# Supplementary Note: Substitutions in a Two-Helix Minibinder Against Molybdopterin Synthase

## The starting design and how it sits

The target was the catalytic subunit of a bacterial molybdopterin synthase, an enzyme of molybdenum cofactor biosynthesis. The binder was a 65-residue minibinder. Every structure and every verdict on binding below came from computation; nothing was measured at the bench.

Target sequence: MSPPPPNEPSDEDRPEPYCRLYDSPLSLQEVIDQVSGPDHPGQGAVATFTGIVRDHNLGKAVTRLEYQAYPKMVLSTLGKIIRGIEADIPGARVAITHREGVLGVGDLAVVIAASAPHRAEAFEACRRAIEELKREVPIWKKEVSPEGEEWLGMRP

Starting design: NNEDDEDIIVDATIGGKDVILTIKVKNGESIEDALFRVYEKYNLSAEEIFNIMMKLSKQGYLKFQ

This is the structural model for those sequences.
Amino acid sequence: MSPPPPNEPSDEDRPEPYCRLYDSPLSLQEVIDQVSGPDHPGQGAVATFTGIVRDHNLGKAVTRLEYQAYPKMVLSTLGKIIRGIEADIPGARVAITHREGVLGVGDLAVVIAASAPHRAEAFEACRRAIEELKREVPIWKKEVSPEGEEWLGMRP
Amino acid sequence: NNEDDEDIIVDATIGGKDVILTIKVKNGESIEDALFRVYEKYNLSAEEIFNIMMKLSKQGYLKFQ
């Protein structure tokens, strides 16, 4: 029988922001489960955001996108964003997952769930989460084409 | 093989000011971990750390995949 994972979030009763980087498809239900349901009985609303890869380079053959992330920098910054939102917005809880590695058109790049006792706070927490993520999180996008590779830098 | 501590010097712009940044890479440490310490120490923006990393790549200290 495998031992339970001695993961960092469960080694003590410290509340940690829920944020993850995956190189596999993201799950909206995962982030919803972290901020709502029986373990969060005071939360009456959940707002979500799903960032989806679009085809921005229509004049070429299939163009794929790669997200480069250094996990320590990304997770540290996502954690600060979550803590700041939860401190500022009464009753809010936020969970964020982001994709790294190779993505195609239609793949989920980022998924956010924000809950709160009431809908106004849930929507505001979710909106802040995606806006702050896009501005502050050090994830860079590389466009790959037949002519070569080009780092596009931070997304606006 | 250089396993001693290494100081890497890069011109950077932090908070709108041009500075000469020294990145200490400890013996046995990856440059990515050293960059994380710098990222946190100076509270760098994503753009600031990206520009530093591009300069280090041009100097041969790392490469983007």
């Amino acid at each position: 029988m495998s031992p339970p994972p001695p993961n960092e979030p469960s080694d003590e009763d410290r509340p940690e922001p829920y944020c993850r980087l995956y190189d596999s498809p993201l799950s909206l239900q995962e982030v919803i489960d972290q901020v709502s349901g029986p373990d969060h009985p005071g939360q009456g609303a959940v707002a979500t955001f799903t960032g989806i890869v679009r085809d921005h380079n229509l004049g070429k053959a299939v163009t794929r996108l790669e997200y480069q992330a250094y996990p320590k920098m990304v997770l540290s910054t996502l954690g600060k964003i979550i803590r700041g939102i939860e401190a500022d917005i009464p009753g809010a809880r936020v969970a964020i997952t982001h994709r790294e590695g190779v993505l195609g058109v239609g793949d989920l790049a980022v998924v956010i769930a924000a809950s709160a006792p009431h809908r106004a706070e849930a929507f505001e927490a979710c909106r802040r989460a995606i806006e702050e993520l896009k501005r502050e999180v050090p994830i860079w996008k590389k466009e790959v084409s037949p002519e070569g590779e080009e780092w596009l830098g931070m997304r606006p | 093989n250089n396993e001693d501590d290494e100081d890497i010097i890069v011109d950077a712009t932090i908070g709108g000011k041009d500075v000469i940044l020294t990145i200490k890479v400890k013996n046995g440490e990856s440059i990515e971990d050293a960059l994380f310490r710098v990222y946190e120490k100076y509270n760098l923006s994503a753009e600031e750390i990206f520009n530093i990393m591009m300069k280090l790549s041009k100097q041969g200290y790392l490469k983007f995949q």

The binder met the target mainly through two helices, with its C-terminal loop alongside. On helix 1, binder E32 lay against target Y70, D33 formed a salt bridge with K72, and F36 covered K72, M73 and S76. Binder Y39 rested on target M73 and P138 and hydrogen-bonded to T77, while E40 hydrogen-bonded to S76 and paired with the charge of K80. On helix 2, binder A46 touched target P138, I49 met M73, F50 sat against W140 and G153, and M53 reached Y70 and W140. In the loop, binder F64 lay on target W151.

Each variant below was built on the current lead, which at first was this design.

## The C-terminal loop and the two helices

Q65H on the target: a probable wash. This was the binder's last residue, in the loop. Q65 had only brushed target E66, Q68, K142 and W151, and H65 made similarly light contact with Q68 and W151. Such a loosely held position probably had little to lose. The starting design remained the lead.

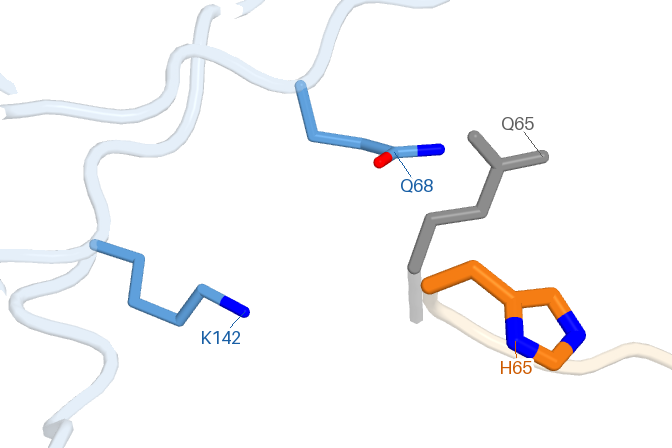
Q65H in close-up, with the old binder side chain in gray, the new one in orange and target residues Q68 and K142 in blue. The close-ups each come from a single predicted structure, whose polar contacts are dashed; the text counts only contacts that most of the models share.

Grafting Y39K/Q59E onto the current lead was predicted to loosen its grip on the target. On helix 1, K39 still touched target M73 and P138, but exchanged the hydrogen bond to T77 for a salt bridge with E136 and a hydrogen bond to that residue's backbone. Nearby, binder E40 lost its bond to target S76, I49 left M73, and A46 traded P138 for a backbone bond to R135, while F50 gained L152. The new charge pairing probably did not repay the disrupted neighbors. Residue 59, on helix 2, had no steady contact either way. The lead was unchanged.

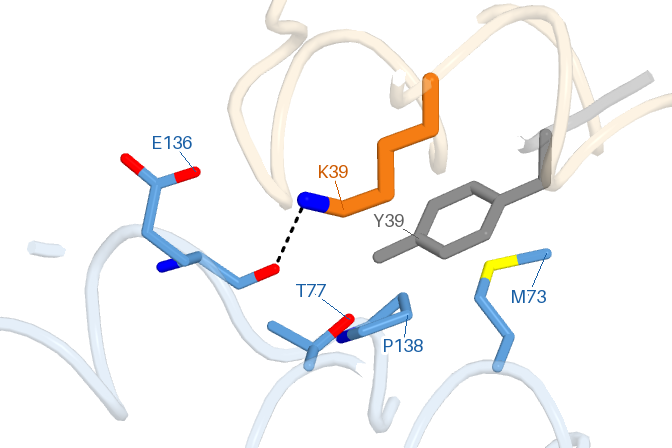
Y39K in close-up, with target residues M73, T77, E136 and P138.

Binding after M53Q/Q65N was predicted to be weaker. On helix 2, Q53 kept the contacts of M53 with target Y70 and W140 and added a hydrogen bond to W140. In the loop, N65 settled against target Q68. More contacts therefore did not mean a better prediction. A polar side chain may have suited the aromatic surroundings of position 53 less well, though the two substitutions were not separated. The variant was not carried forward.

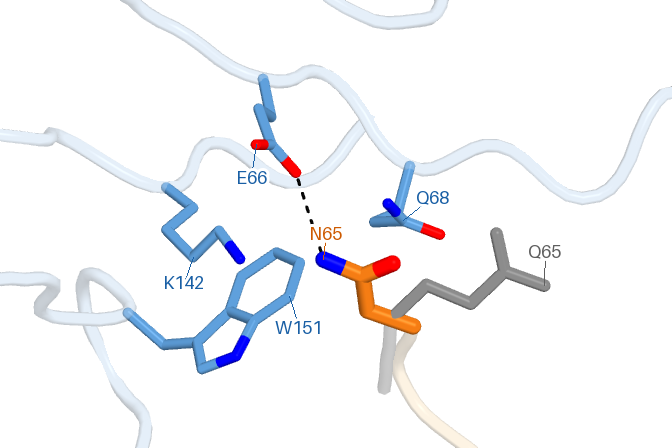
Q65N in close-up, with target residues E66, Q68, K142 and W151.

F36L on the target: probable impairment. On helix 1, L36 still covered target K72 and M73 but no longer reached S76, and the neighboring binder residue E40 lost its salt bridge with K80. Leucine is smaller than phenylalanine and has no ring, so it probably filled this part of the surface less completely. As the only change, F36L could be held responsible. The starting design stayed in place.

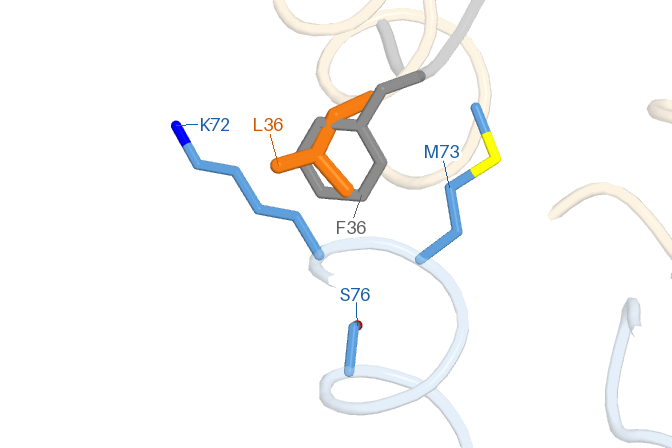
F36L in close-up, with target residues K72, M73 and S76.

Grafting Y39T/Q65Y onto the current lead was predicted to loosen its grip on the target greatly. The model did not settle on a reliable placement, so there were no dependable new contacts to compare. Threonine is much smaller than tyrosine and probably could not replace its reach to target M73 and P138, but the part played by Y65 in the loop remained unknown. The lead did not change.

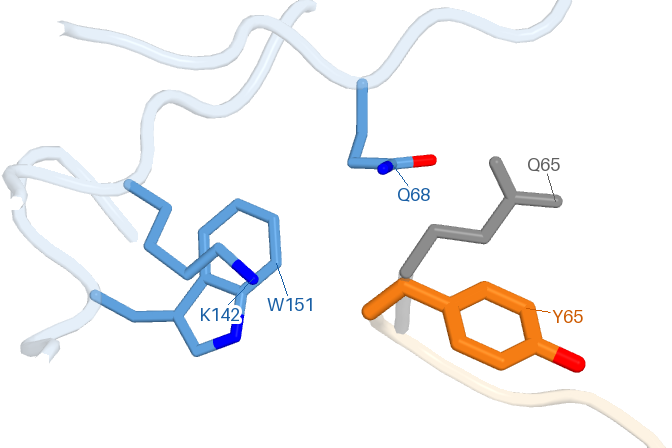
Q65Y in close-up, with target residues Q68, K142 and W151.

## The start of helix 2, and its surroundings

Binding after A46P was predicted to be stronger. At the start of helix 2, A46 had touched only target P138, whereas P46 lay against E136, V137 and P138. The larger nonpolar side chain probably covered more of this target loop. No other residue was altered, so the gain belonged to this substitution. A46P became the current lead.

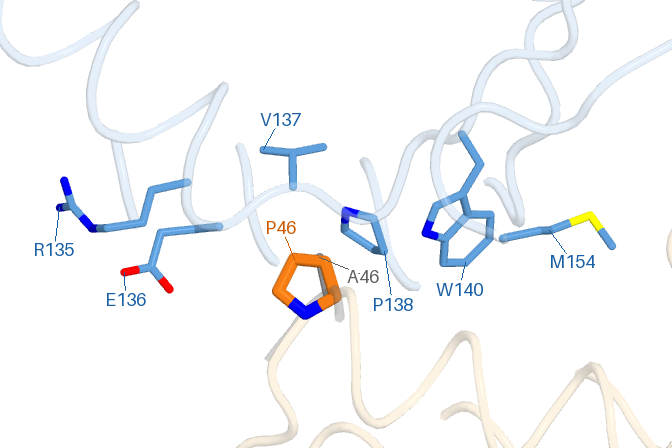
A46P in close-up, with target residues R135, E136, V137, P138, W140 and M154.

Q65H on the target, now alongside P46: a probable wash. Q65 had lightly touched target Q68, K142 and W151; H65 instead formed a hydrogen bond to Q68 through its own backbone. Because that bond did not involve the imidazole ring, it offered little evidence for histidine chemistry itself. The lead kept Q65.

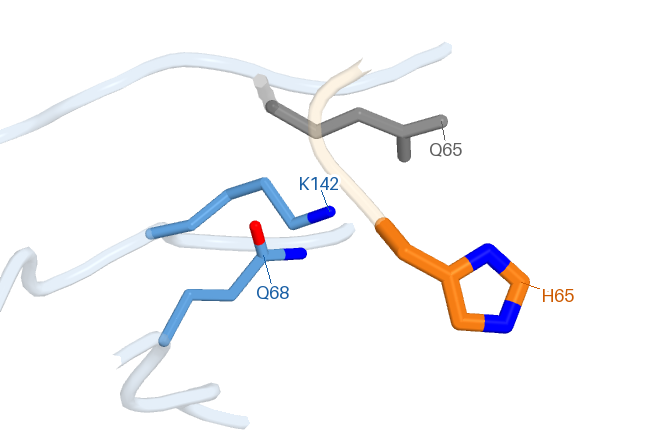
Q65H in close-up, with the old binder laid onto the new pose and target residues Q68 and K142 shown.

Grafting L35F/F64V onto the current lead was predicted to loosen its grip on the target greatly. On helix 1, F35 turned the slight contact of L35 with target Y70 and M73 into a firm one. In the loop, F64 had lain on target W140, while V64 lay on W151. Binder I49 gained P138, but Y39 and P46 both lost it. The bulkier F35 may have disturbed the fit, although the smaller V64 could equally have contributed. The lead held.

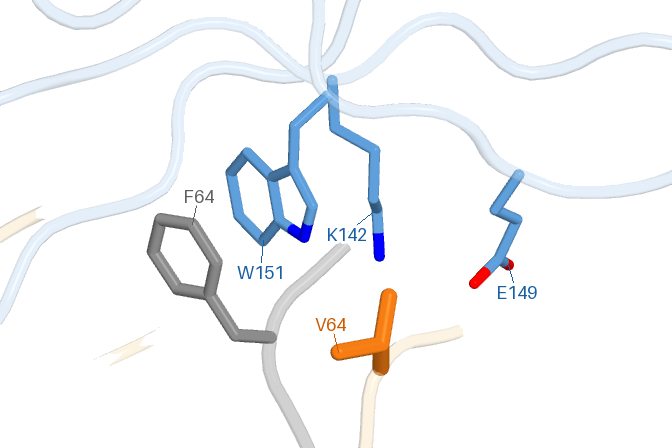
F64V in close-up, with the old binder laid onto the new pose and target residues K142, E149 and W151 shown.

Binding after E40I/P46L was predicted to be far weaker. On helix 1, E40 had hydrogen-bonded to target S76 and formed a salt bridge with K80; on helix 2, P46 had covered E136, V137 and P138. No trustworthy arrangement emerged for the new pair. Isoleucine cannot form either of E40's polar interactions, which probably hurt, but the share due to L46 could not be told apart. The lead was retained.

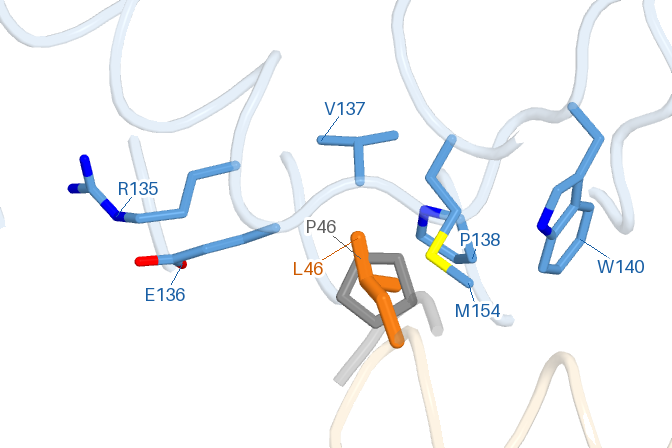
P46L in close-up, with target residues R135, E136, V137, P138, W140 and M154.

## Strand 1 and the face of helix 1

I9T on the target: a probable wash. Residue 9 lay in the binder's first strand and had no steady contact with the target as either isoleucine or threonine. Its distance from the interface probably explained the indifference. The lead kept I9.

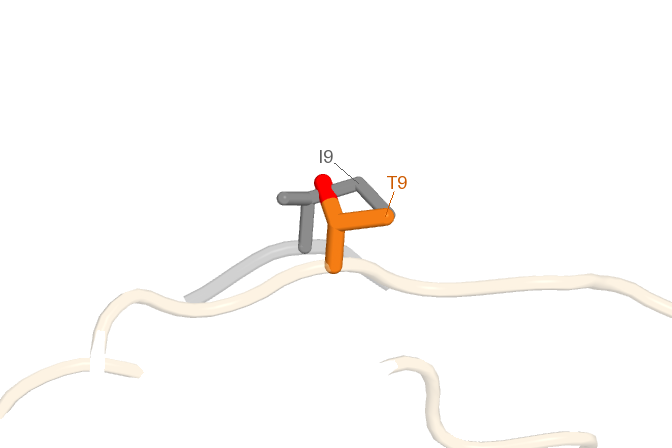
I9T in close-up, with no target residue near enough to be drawn.

Grafting Y39R/Q65I onto the current lead was predicted to loosen its grip on the target greatly. R39 kept a hydrogen bond to target T77 but lost contact with M73 and P138, and its positive charge came close to that of K80. This repulsion was a likely cost. I65 formed a backbone hydrogen bond to target K142. Elsewhere, binder E32 bonded to the backbone of K72, D33 rested on K72 and L35 on M73, while E40 lost its bond to S76. The two substitutions were not tested apart, and the lead stood.

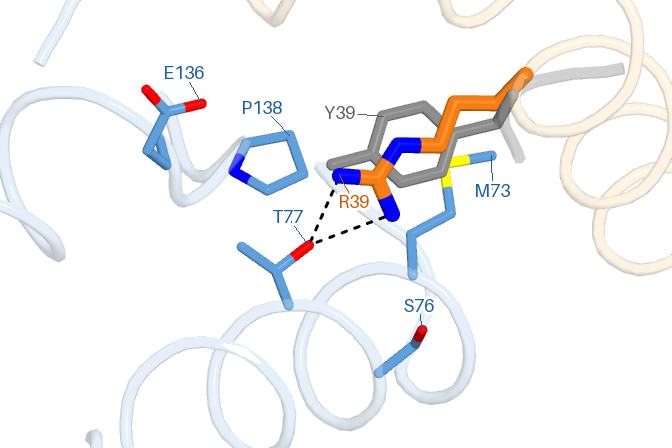
Y39R in close-up, with target residues M73, S76, T77, E136 and P138.

Binding after L35Y/Y39I was predicted to be far weaker. Both residues sat on helix 1: L35 had grazed target Y70 and M73, and Y39 had supplied contacts to M73 and P138 and the bond to T77. Isoleucine has no hydroxyl with which to keep that bond, a plausible part of the loss. The new placement was too uncertain to explain more, or to divide the blame. Neither change was kept.

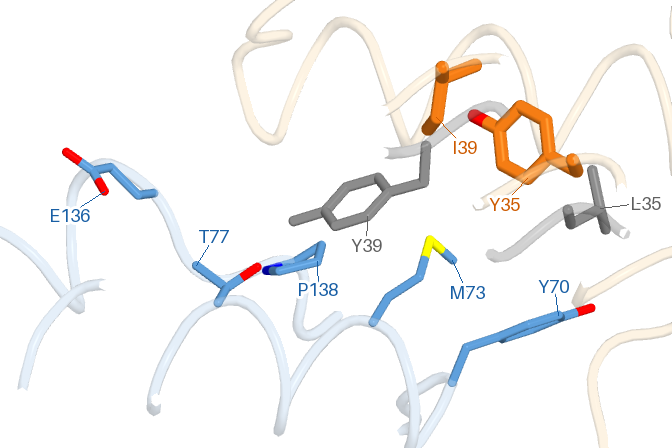
L35Y/Y39I in close-up, with target residues Y70, M73, T77, E136 and P138.

## The aromatic patch and the loop

F50Y/Q65H on the target: probable improvement. On helix 2, Y50 retained the contacts of F50 with target W140, G153 and M154. In the loop, H65 formed a backbone hydrogen bond to target Q68 and lay against W151, while binder F64 gained Q68. Tyrosine preserved the aromatic ring, probably why those contacts survived. Q65H alone had twice made little difference, but the pair was not separated here, so the gain had no single owner. Both substitutions entered the new lead.

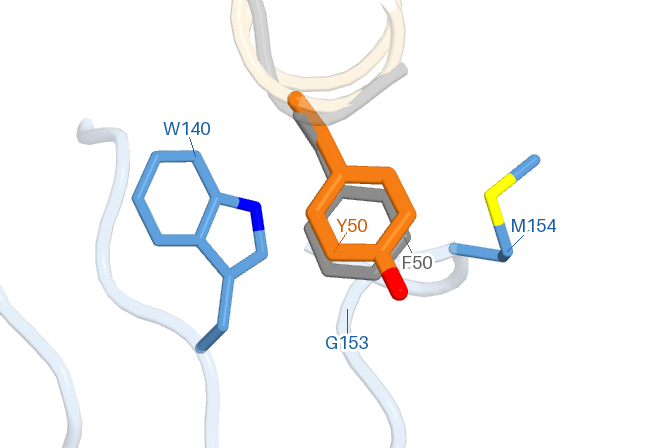
F50Y in close-up, with target residues W140, G153 and M154.

## Helix 1 and the length of helix 2

Grafting L35F/F36L onto the current lead was predicted to loosen its grip on the target greatly. L35 had only grazed target M73, whereas F36 had covered K72, M73 and S76. The model gave no dependable new arrangement. Loss of the ring at position 36 probably contributed, since F36L alone had already looked harmful, but the effect of F35 stayed unresolved. The lead was left intact.

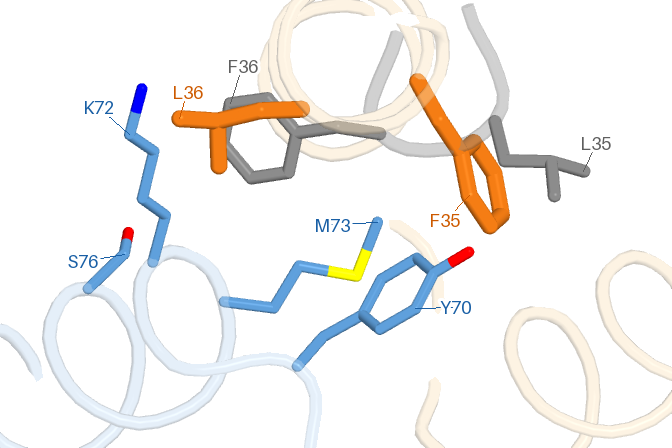
L35F/F36L in close-up, with target residues Y70, K72, M73 and S76.

Binding after Y39F/E47S was predicted to be far weaker. F39 kept the ring but lacked the hydroxyl; it touched target Y70 and M73, without the former bond to T77 or contact with P138. On helix 2, E47 had lightly touched M154, and S47 had no steady contact. The whole pose also shifted. Losing the hydroxyl probably mattered, though S47 had not been ruled out. The lead remained the same.

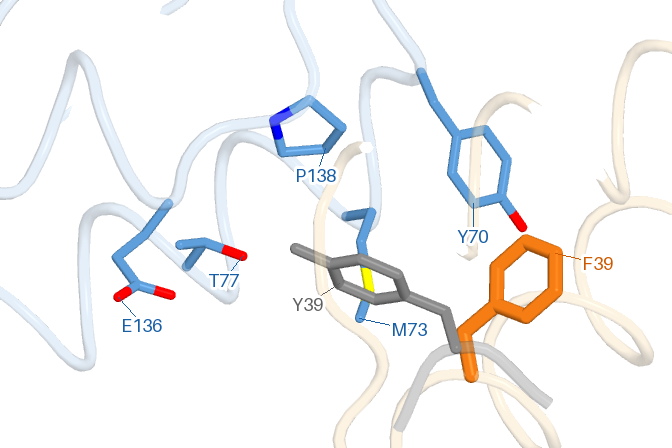
Y39F in close-up, with target residues Y70, M73, T77, E136 and P138.

P46N/H65Q on the target: probable severe impairment. N46 still lay on target E136 and P138 and added a hydrogen bond to the backbone of V137. Q65 lost the backbone bond to Q68 and only lightly met K142 and W151, and binder E32 lost a backbone bond to Y70. The polar N46 may have suited this spot less well than proline, but these contacts did not fully explain so large a drop. P46 and H65 were kept.

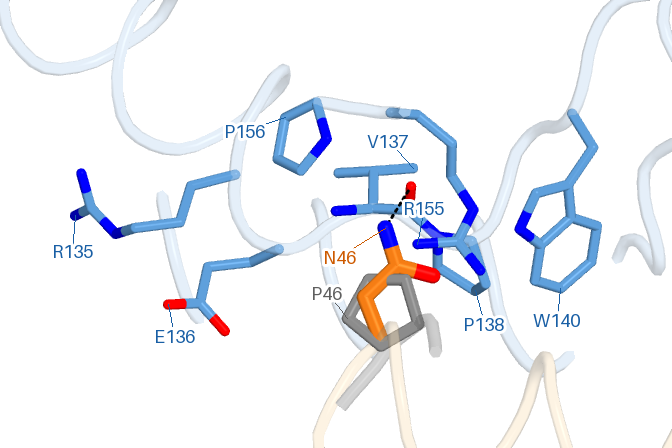
P46N in close-up, with target residues R135, E136, V137, P138, W140, R155 and P156.

Grafting M53L/Q59R onto the current lead was predicted to improve its grip on the target. On helix 2, M53 had come to touch target M73 and W140 only lightly, whereas L53 sat firmly against Y70 and W140. Binder E47 gained M154 and F64 gained Y70, while E32 lost its backbone bond to Y70. Leucine's nonpolar side chain probably suited this aromatic pocket. R59 had no steady contact, but its contribution was not tested separately. Both substitutions were carried forward.

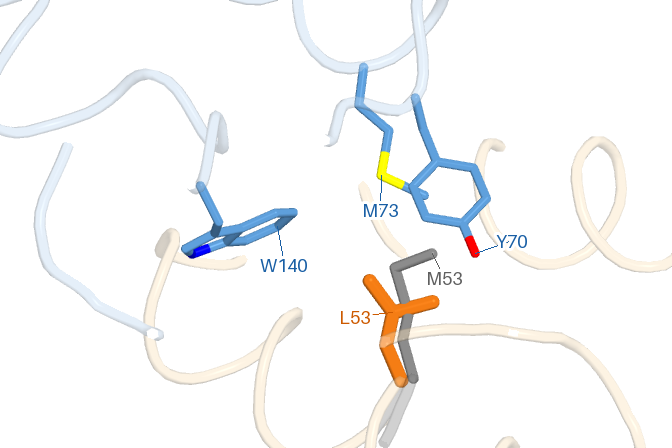
M53L in close-up, with target residues Y70, M73 and W140.

## The final design

The last lead was the overall best, predicted to bind far better than the starting design. It carried A46P/F50Y/M53L/Q59R/Q65H, and its modelled interface was confident.

Final design: NNEDDEDIIVDATIGGKDVILTIKVKNGESIEDALFRVYEKYNLSPEEIYNILMKLSKRGYLKFH

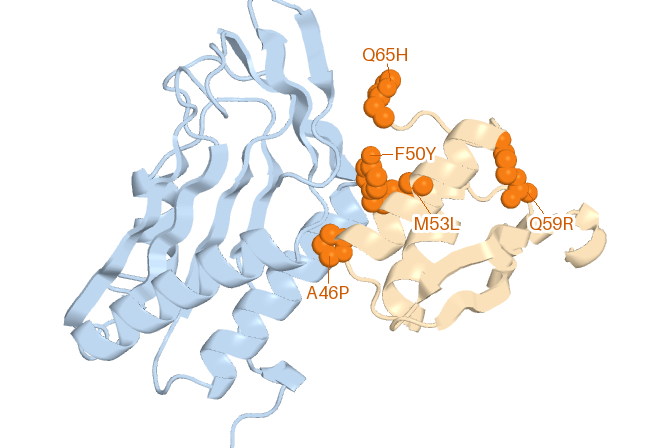
The whole final complex, with the target in pale blue, the binder in pale orange and the side chains that differ from the start as orange spheres.

## What this target wants from a binder

The predictions favored a helix 1 that combined aromatic cover with acidic groups. F36 suited target K72, M73 and S76, and leucine there was a poor substitute. Y39 offered both a ring and a hydroxyl; every replacement tried did worse, though always alongside another change. D33 and E40 matched the positive charges of target K72 and K80, so acidic side chains made sense there, and a positive charge near K80 looked unwise. L35 was best left alone, with the same caution about paired changes.

On helix 2, proline at 46 was clearly favored over alanine beside target P138, while leucine and asparagine appeared only in poor pairs. An aromatic residue at 50 suited W140, G153 and M154, and a nonpolar one at 53, leucine in the best design, suited Y70 and W140. In the loop, F64 supplied further aromatic contact. H65 was tolerated alone and present in the best design, but its own benefit was unproven. Above all, the predictions advised against judging a substitution by added hydrogen bonds alone: several variants gained one and still fared worse.